# Reading a nanobody interface, mutation by mutation

The target is a putative Se/S carrier protein-like domain-containing protein from Clostridia, and the sequence used here may be one domain of it.

Target sequence: MNDYIATFHTHLAAIMAHRALSALNVSARMMPVPRALSSSCGTCVRYSADDANTKAMGEDCESVFIVHPGKKEEYELIYSQE

Starting nanobody: QVQLVETGGGLVQPGGSLRLSCTASGFTFSYYEMNWVRQAPGKGLEWLSGISSGGKYTYYADSVKGRFTISRDNAKNTLYLQMNSLQPDDTAVYFCARGFASGNIEGFRYWGQGTQVTVSS

In silico complex, binder last:
Amino acid sequence: MNDYIATFHTHLAAIMAHRALSALNVSARMMPVPRALSSSCGTCVRYSADDANTKAMGEDCESVFIVHPGKKEEYELIYSQE
Amino acid sequence: QVQLVETGGGLVQPGGSLRLSCTASGFTFSYYEMNWVRQAPGKGLEWLSGISSGGKYTYYADSVKGRFTISRDNAKNTLYLQMNSLQPDDTAVYFCARGFASGNIEGFRYWGQGTQVTVSS
Repeated sequence: MNDYIATFHTHLAAIMAHRALSALNVSARMMPVPRALSSSCGTCVRYSADDANTKAMGEDCESVFIVHPGKKEEYELIYSQE
Repeated sequence: QVQLVETGGGLVQPGGSLRLSCTASGFTFSYYEMNWVRQAPGKGLEWLSGISSGGKYTYYADSVKGRFTISRDNAKNTLYLQMNSLQPDDTAVYFCARGFASGNIEGFRYWGQGTQVTVSS
């Protein structure tokens, strides 16, 4: 079980991804992009799962990070389309 | 340092089967999607199959669908390819690679050294 943050090119893409993850019964919520991360839009999806589920989030997903709470390197990039 | 090491290649007769393994080290294997790619003699690279980080989703090129099965064991840091009904045109060097399992290999940065599979009578 890992904590993920997915960032998106648009706010609509984040909404669509949140709905897709919820339909798969993945615990997910939309939230502001943390200050330590850069994104094309200011909204991301944070979710907990045993799989990154990147294809389920669609082609407008920009990046996916593993979250390591309380660590100096809190965010580990594991996926990027560019 | 990221390492990927393929094993299980060899010589097999047409219609035969082989199982390839790819052992990963130097990174958290369960975070990443993984792929199999082959290169036949005198040909370019051909993406064969991909698997999501948790193993929930699998993907196949049409050329191998129904004959090849990708799997992973995250507890053992190992990726597998079960190859059935092998034919002479499956002869190639087979690589495992870390990258997005989309069929597009141009972004793959981490590759194994490859294992030779030869299908001949």

The site has two main parts. Target residues D50 to N53 form a polar loop that leads into a helix at T54 and K55. Beside it, strands present N2, I66 and the stretch from E76 to S80.

The nanobody meets this surface with its three binding loops, CDR1, CDR2 and CDR3. Residues are numbered sequentially along each chain, without an antibody numbering scheme. Each candidate is made from the running best and compared with it. Nothing here is measured in a lab: all structures and binding outcomes are a model's predictions.

## 1. What do E33H and Y57F do together?

In CDR1, E33 hydrogen-bonds to target T54. In CDR2, Y57 rests against target N53 and hydrogen-bonds to it.

Result: The candidate is predicted to bind much more weakly, and the start remains the running best. No reliable pose emerges. Removing the tyrosine hydroxyl and replacing the acid could each cost a hydrogen bond.

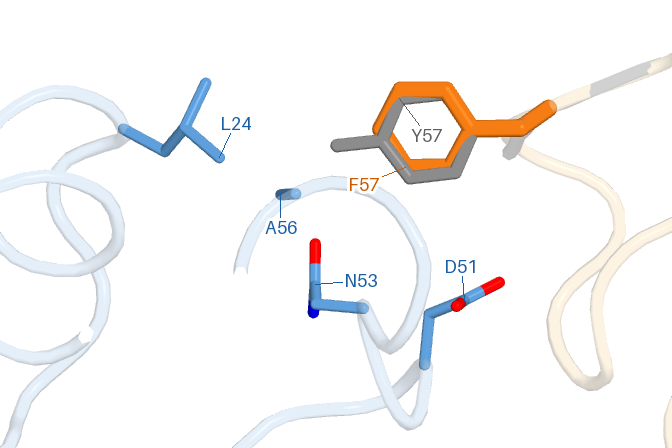
Y57F near target D51, N53 and A56, with the old side chain in gray, the new one in orange and target residues in blue. Each close-up shows one of several predicted models, with close polar atoms joined by dashes; the description keeps to bonds found in a majority of the models.

## 2. How do G54D and G55S fare?

Both CDR2 glycines hydrogen-bond to target D51 through their backbones.

Result: Predicted binding is far weaker, and the model cannot place the nanobody with confidence. The turn may need glycine's flexibility, or the new aspartate may repel target D50 and D51.

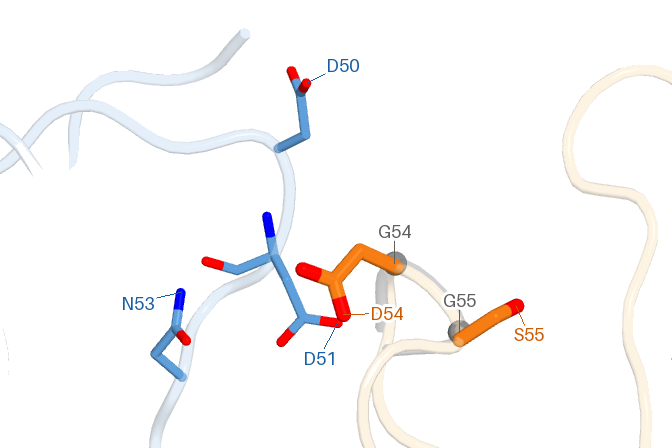
G54D and G55S beside target D50, D51 and N53.

## 3. What follows from Y32N and S53D?

Y32 in CDR1 lies against target I78, while S53 in CDR2 hydrogen-bonds to the backbone of target A52.

Result: This pair is predicted to bind much more weakly, with no dependable pose. Plausibly, asparagine covers the isoleucine poorly, or aspartate brings unwelcome charge to the acidic loop.

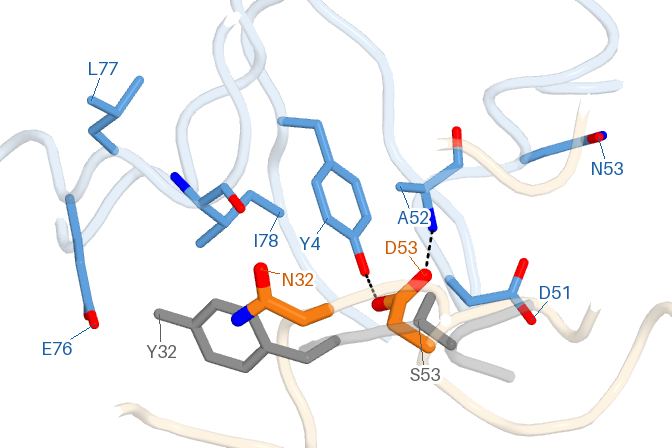
Y32N and S53D with target D51, A52, E76 and I78.

## 4. What changes with E33D and A101R?

Binder E33, the partner of target T54, becomes one carbon shorter. A101 in CDR3 has no consistent contact with the target.

Result: The candidate is predicted to bind more tightly and becomes the running best. D33 keeps the hydrogen bond, while R101 lies against target Y79 and hydrogen-bonds to target Q81. Binder Y57 also gains contact with target K55, and binder F100 with target S80. Arginine's reach is a likely explanation, though this comparison cannot separate the two mutations.

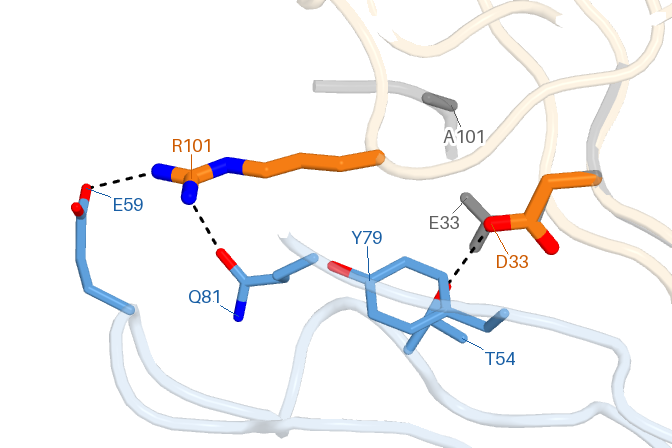
E33D and A101R with target T54, Y79 and Q81.

## 5. What about Y31F with S53F?

Y31 in CDR1 sits against target I66, H68 and E76. Binder S53 bonds to the backbone of target A52.

Result: The model predicts much weaker binding and settles on no clear pose. Both positions lose a hydroxyl, and a ring in place of serine may crowd the target loop.

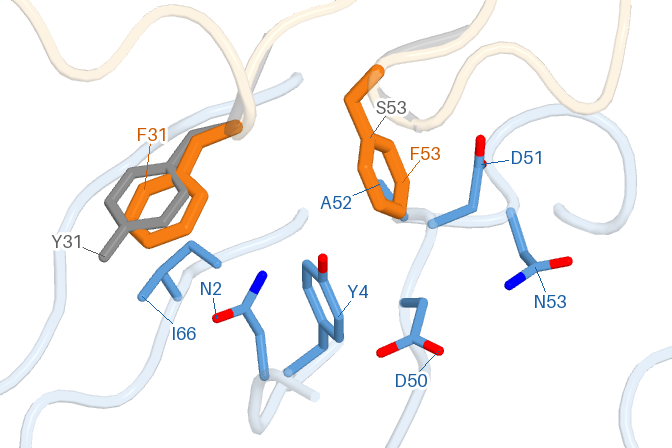
Y31F and S53F near target N2, D51, A52 and I66.

## 6. How do S52N and F100Q compare?

S52 in CDR2 hydrogen-bonds to target D51. F100 in CDR3 covers target I78, Y79 and S80.

Result: The nanobody is predicted to bind far more weakly, and its placement is uncertain. Asparagine may misalign the short serine's bond, and polar glutamine may suit the hydrophobic strand surface poorly.

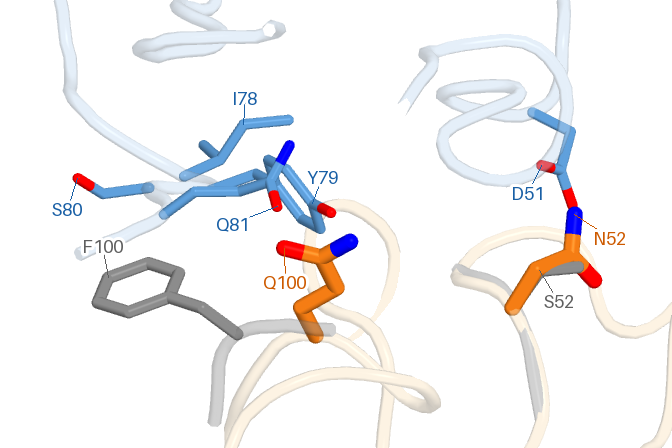
S52N and F100Q with target D51, I78, Y79 and S80.

## 7. What happens with S53F and F100I?

Binder S53 bonds to the backbone of target A52, and binder F100 rests on target I78 to S80.

Result: Much weaker binding is predicted, without a trustworthy pose. Sharing S53F with candidate 5 makes that mutation a suspect, but neither candidate tests it alone.

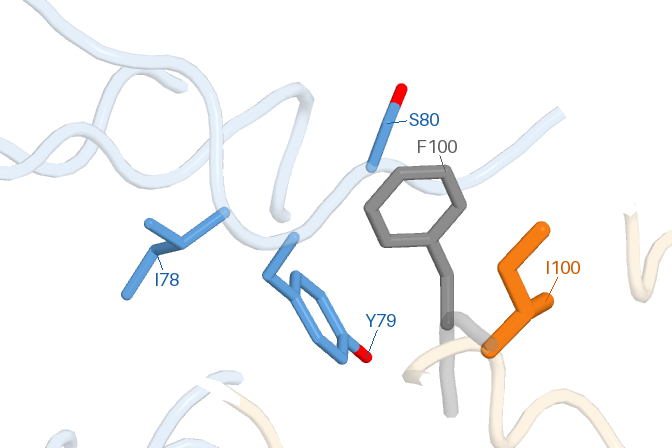
F100I against target I78, Y79 and S80.

## 8. What does F100L do alone?

Leucine replaces the CDR3 ring that touches target I78, Y79 and S80.

Result: This candidate is predicted to bind more tightly, so F100L is carried forward. L100 keeps those contacts, adds target L77 and forms a backbone-to-backbone hydrogen bond with target S80. Binder Y31 picks up target N2 and binder Y57 picks up target D51, although D33 loses its bond to target T54. The smaller side chain may let CDR3 settle closer to the strand.

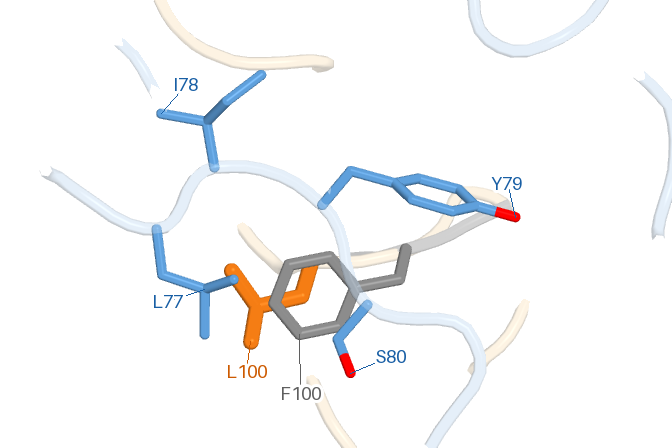
F100L beside target L77, I78, Y79 and S80.

## 9. What is the effect of K56Y?

K56 in CDR2 leans on target D51, bonds to it through the backbone, and also hydrogen-bonds to target N53.

Result: The variant is predicted to bind much more weakly. Y56 keeps the contacts with target D51 and adds D50, but loses the bond to N53. Binder L100 also slips from target L77 and I78. Lysine's charge and flexibility probably suit this acidic loop better than a neutral ring does.

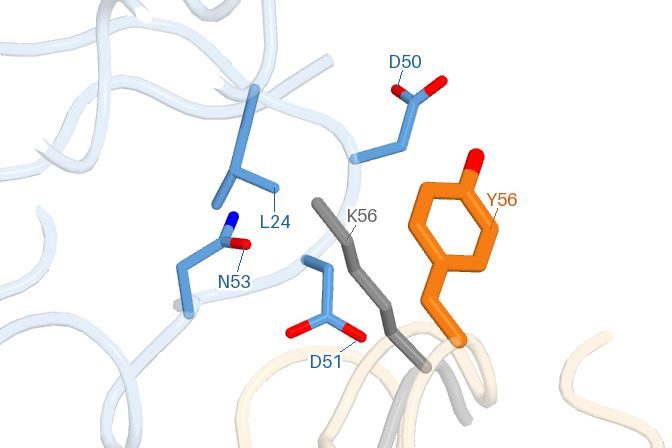
K56Y with target D50, D51 and N53.

## 10. And K56Y combined with L100V?

Binder K56 engages target D51 and N53, while binder L100 spans target L77 to S80.

Result: Binding is predicted to be far weaker. Y56 holds only target D51, and V100 touches target T54 and Y79 without the backbone bond to S80. K56Y is already costly alone, so valine's share is unclear.

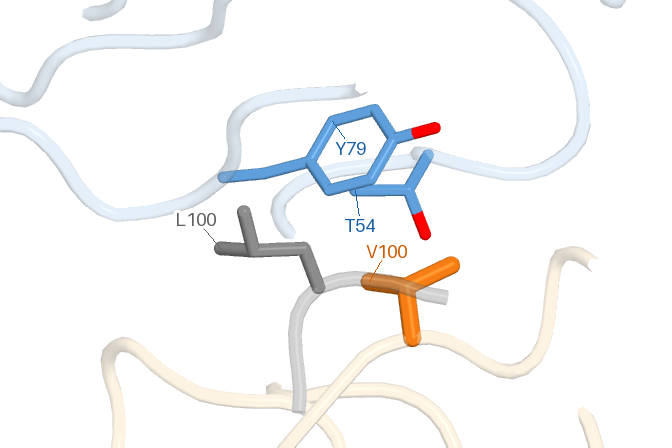
L100V near target T54 and Y79.

## 11. Where do Y31H and Y59R lead?

Binder Y31 touches target N2, I66, H68 and E76. Y59 in CDR2 lies against target K55.

Result: Together they are predicted to make the nanobody bind much more weakly. H31 hydrogen-bonds to target E76 but loses N2 and H68, and R59 finds no stable partner. The smaller ring seems to cover too little, and arginine may be repelled by the target lysine.

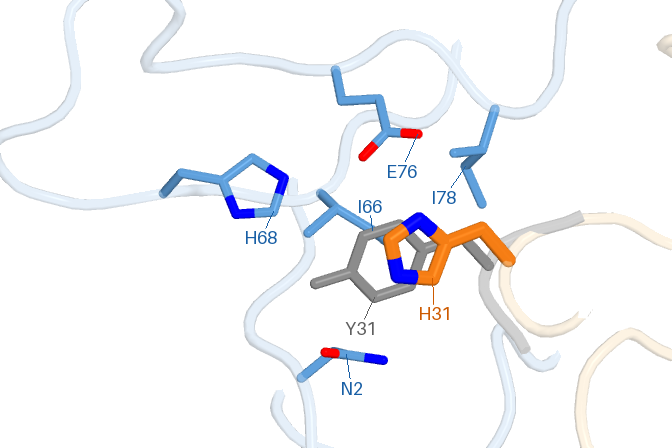
Y31H among target N2, I66, H68 and E76.

## 12. What does G99M change?

G99 in CDR3 only grazes target I78.

Result: The candidate is predicted to bind more weakly. Methionine makes no lasting target contact, and its neighbour L100 loses target I78 and Y79. The added bulk may reshape the loop.

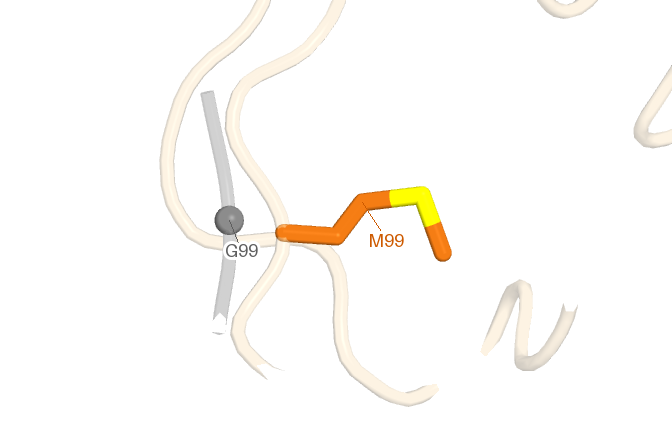
G99M, with no target residue near enough to be drawn.

## 13. How does R101S fare?

In the running best, binder R101 lies against target Y79.

Result: Weaker binding is predicted. S101 only brushes target Y79 and S80, and binder Y57 and L100 lose some packing. This single mutation supports the idea that arginine's long side chain contributes in candidate 4.

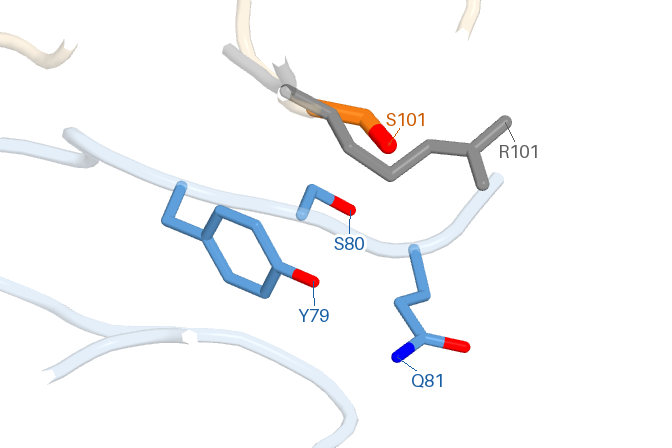
R101S beside target Y79, S80 and Q81.

## 14. What comes of Y57S and L100T?

Binder Y57 lies across target D51, N53 and K55, hydrogen-bonding to N53. Binder L100 follows the target strand from L77 to S80.

Result: This variant is predicted to bind far more weakly. S57 has no regular contact, and T100 touches only target T54 and Y79. New hydrogen bonds from binder Y32 and D33 apparently cannot make up for the lost packing.

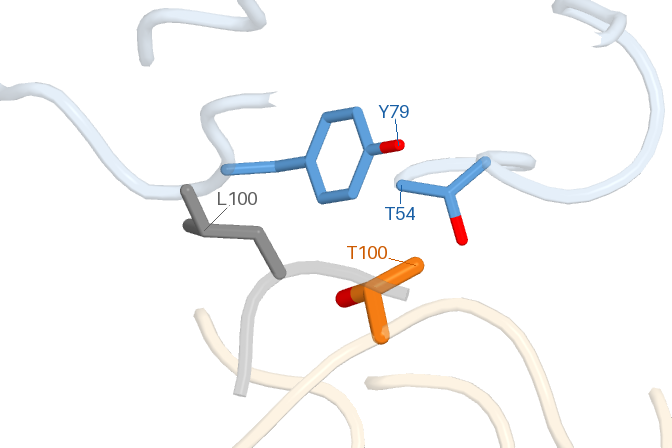
L100T with target T54 and Y79.

## 15. What does S52L do?

Binder S52 hydrogen-bonds to target D51.

Result: With this mutation alone, the nanobody is predicted to bind much more weakly, and no convincing pose appears. Leucine's side chain cannot make that bond and probably crowds the aspartate.

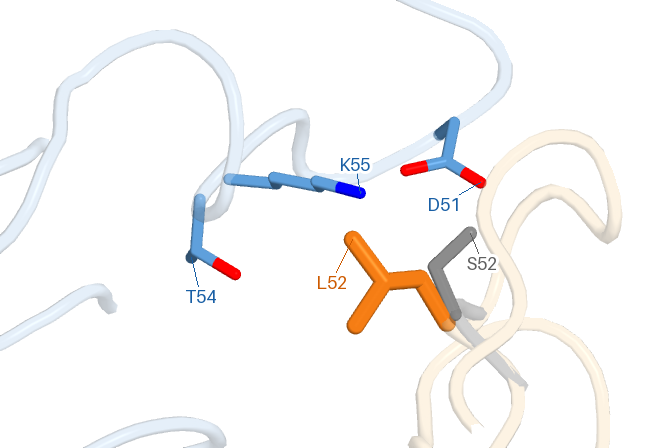
S52L near target D51, T54 and K55.

## 16. What about D33E with R109Q?

Binder D33 now makes only glancing contact with target T54. R109 in CDR3 has no consistent target partner.

Result: The pair is predicted to bind more tightly and becomes the running best. The restored E33 hydrogen-bonds to target T54 and rests against target Y79, suggesting that the extra carbon supplies useful reach. Q109 makes no steady contact either, so the contacts do not explain any part it plays.

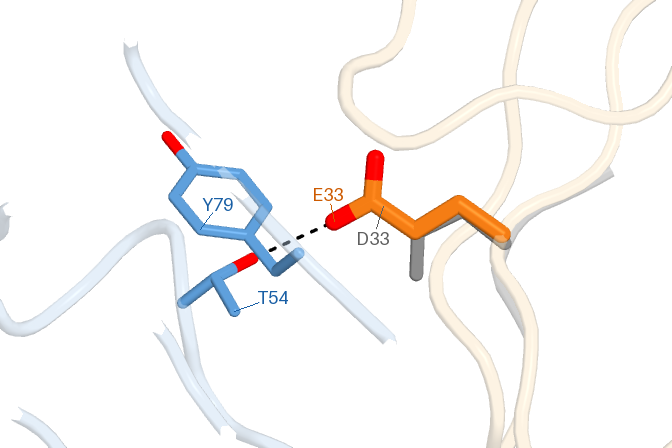
D33E beside target T54 and Y79.

## 17. How do Y31I and L100F compare?

Binder Y31 covers target N2, I66, H68 and E76. Binder L100 lines target L77 to S80 and bonds to the S80 backbone.

Result: The prediction is much weaker binding, with the pose unresolved. Candidate 8 already favors leucine over phenylalanine, but earlier designs dock with F100, so losing the tyrosine ring probably matters too.

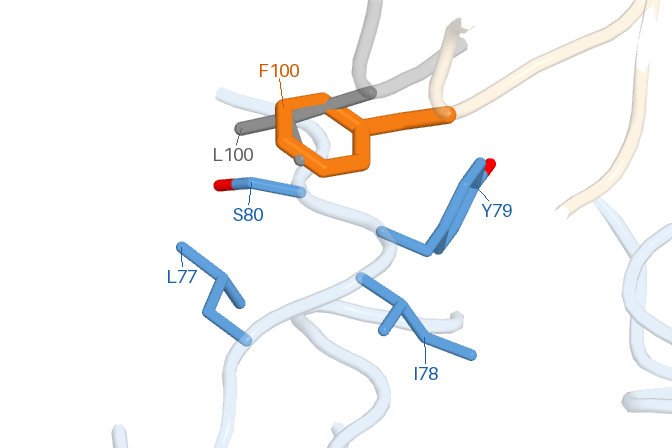
L100F against target L77, I78, Y79 and S80.

## 18. What happens with Y31T and S53R?

Binder Y31 sits on the patch around target I66, and binder S53 bonds to the backbone of target A52.

Result: The candidate is predicted to bind far more weakly and cannot be placed reliably. Threonine may be too small for its patch, or arginine too large for the serine's place.

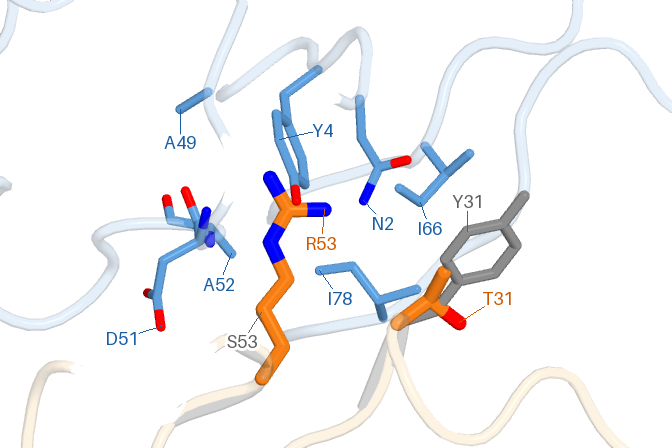
Y31T and S53R near target N2, D51, A52 and I66.

## 19. What do Y31H and G54R do together?

Binder Y31 contacts target N2, I66, H68 and E76, while the backbone of binder G54 bonds to target D51.

Result: Predicted binding is much weaker. R54 keeps the backbone bond and adds a salt bridge to target D50. H31 bonds to target E76 but again loses N2 and H68, and binder E33 leaves target Y79. The new polar contacts seem not to repay the loss of tyrosine packing, glycine flexibility or both.

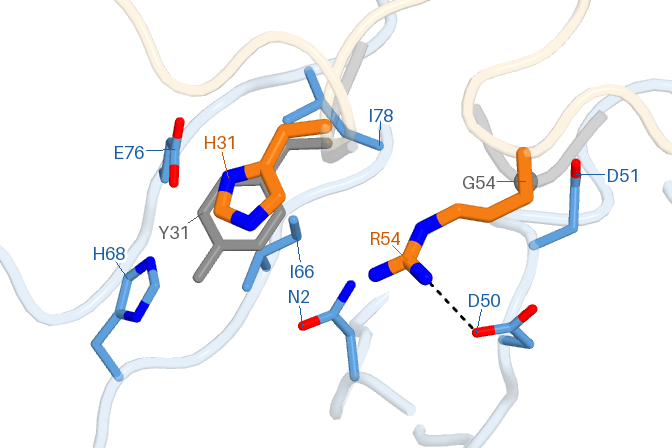
Y31H and G54R with target D50, D51, I66 and E76.

## The overall best

Candidate 16 leads the series. It differs from the start by F100L, A101R and R109Q, and is predicted to bind much more tightly, with a confidently modelled interface.

Final nanobody: QVQLVETGGGLVQPGGSLRLSCTASGFTFSYYEMNWVRQAPGKGLEWLSGISSGGKYTYYADSVKGRFTISRDNAKNTLYLQMNSLQPDDTAVYFCARGLRSGNIEGFQYWGQGTQVTVSS

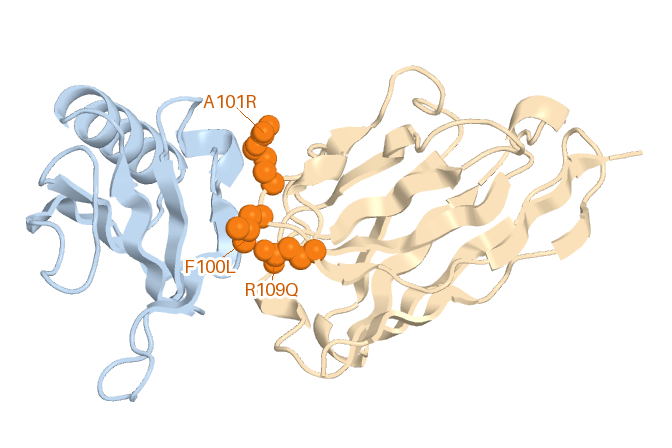
The final complex, with the target in pale blue, the binder in pale orange and side chains that differ from the start as orange spheres.

## What this target wants from a binder

At the target's acidic loop, the predictions favor a compact CDR2 rich in hydrogen bonds. Binder S52, G54, G55 and K56 converge on target D51, while binder S53 holds the backbone of target A52. Small residues appear to suit binder positions 52 to 55, with lysine at 56. Tyrosines at 57 and 59 extend the contact to target K55.

On the strands, the predictions favor packing of the right shape. That means tyrosine at binder position 31 over target I66 and H68, leucine at 100 along target L77 to S80, and arginine at 101 reaching target Y79 and Q81. Glutamate at binder position 33 links the two parts of the site.

The clearest changes to avoid, each tested alone, are S52L, K56Y, G99M and R101S. Paired mutations also argue, less directly, against bulk or charge at binder positions 53 and 54, replacing the interface tyrosines, and polar or beta-branched side chains at 100. In these predictions, an added hydrogen bond or salt bridge is no guarantee of tighter binding when existing packing is lost.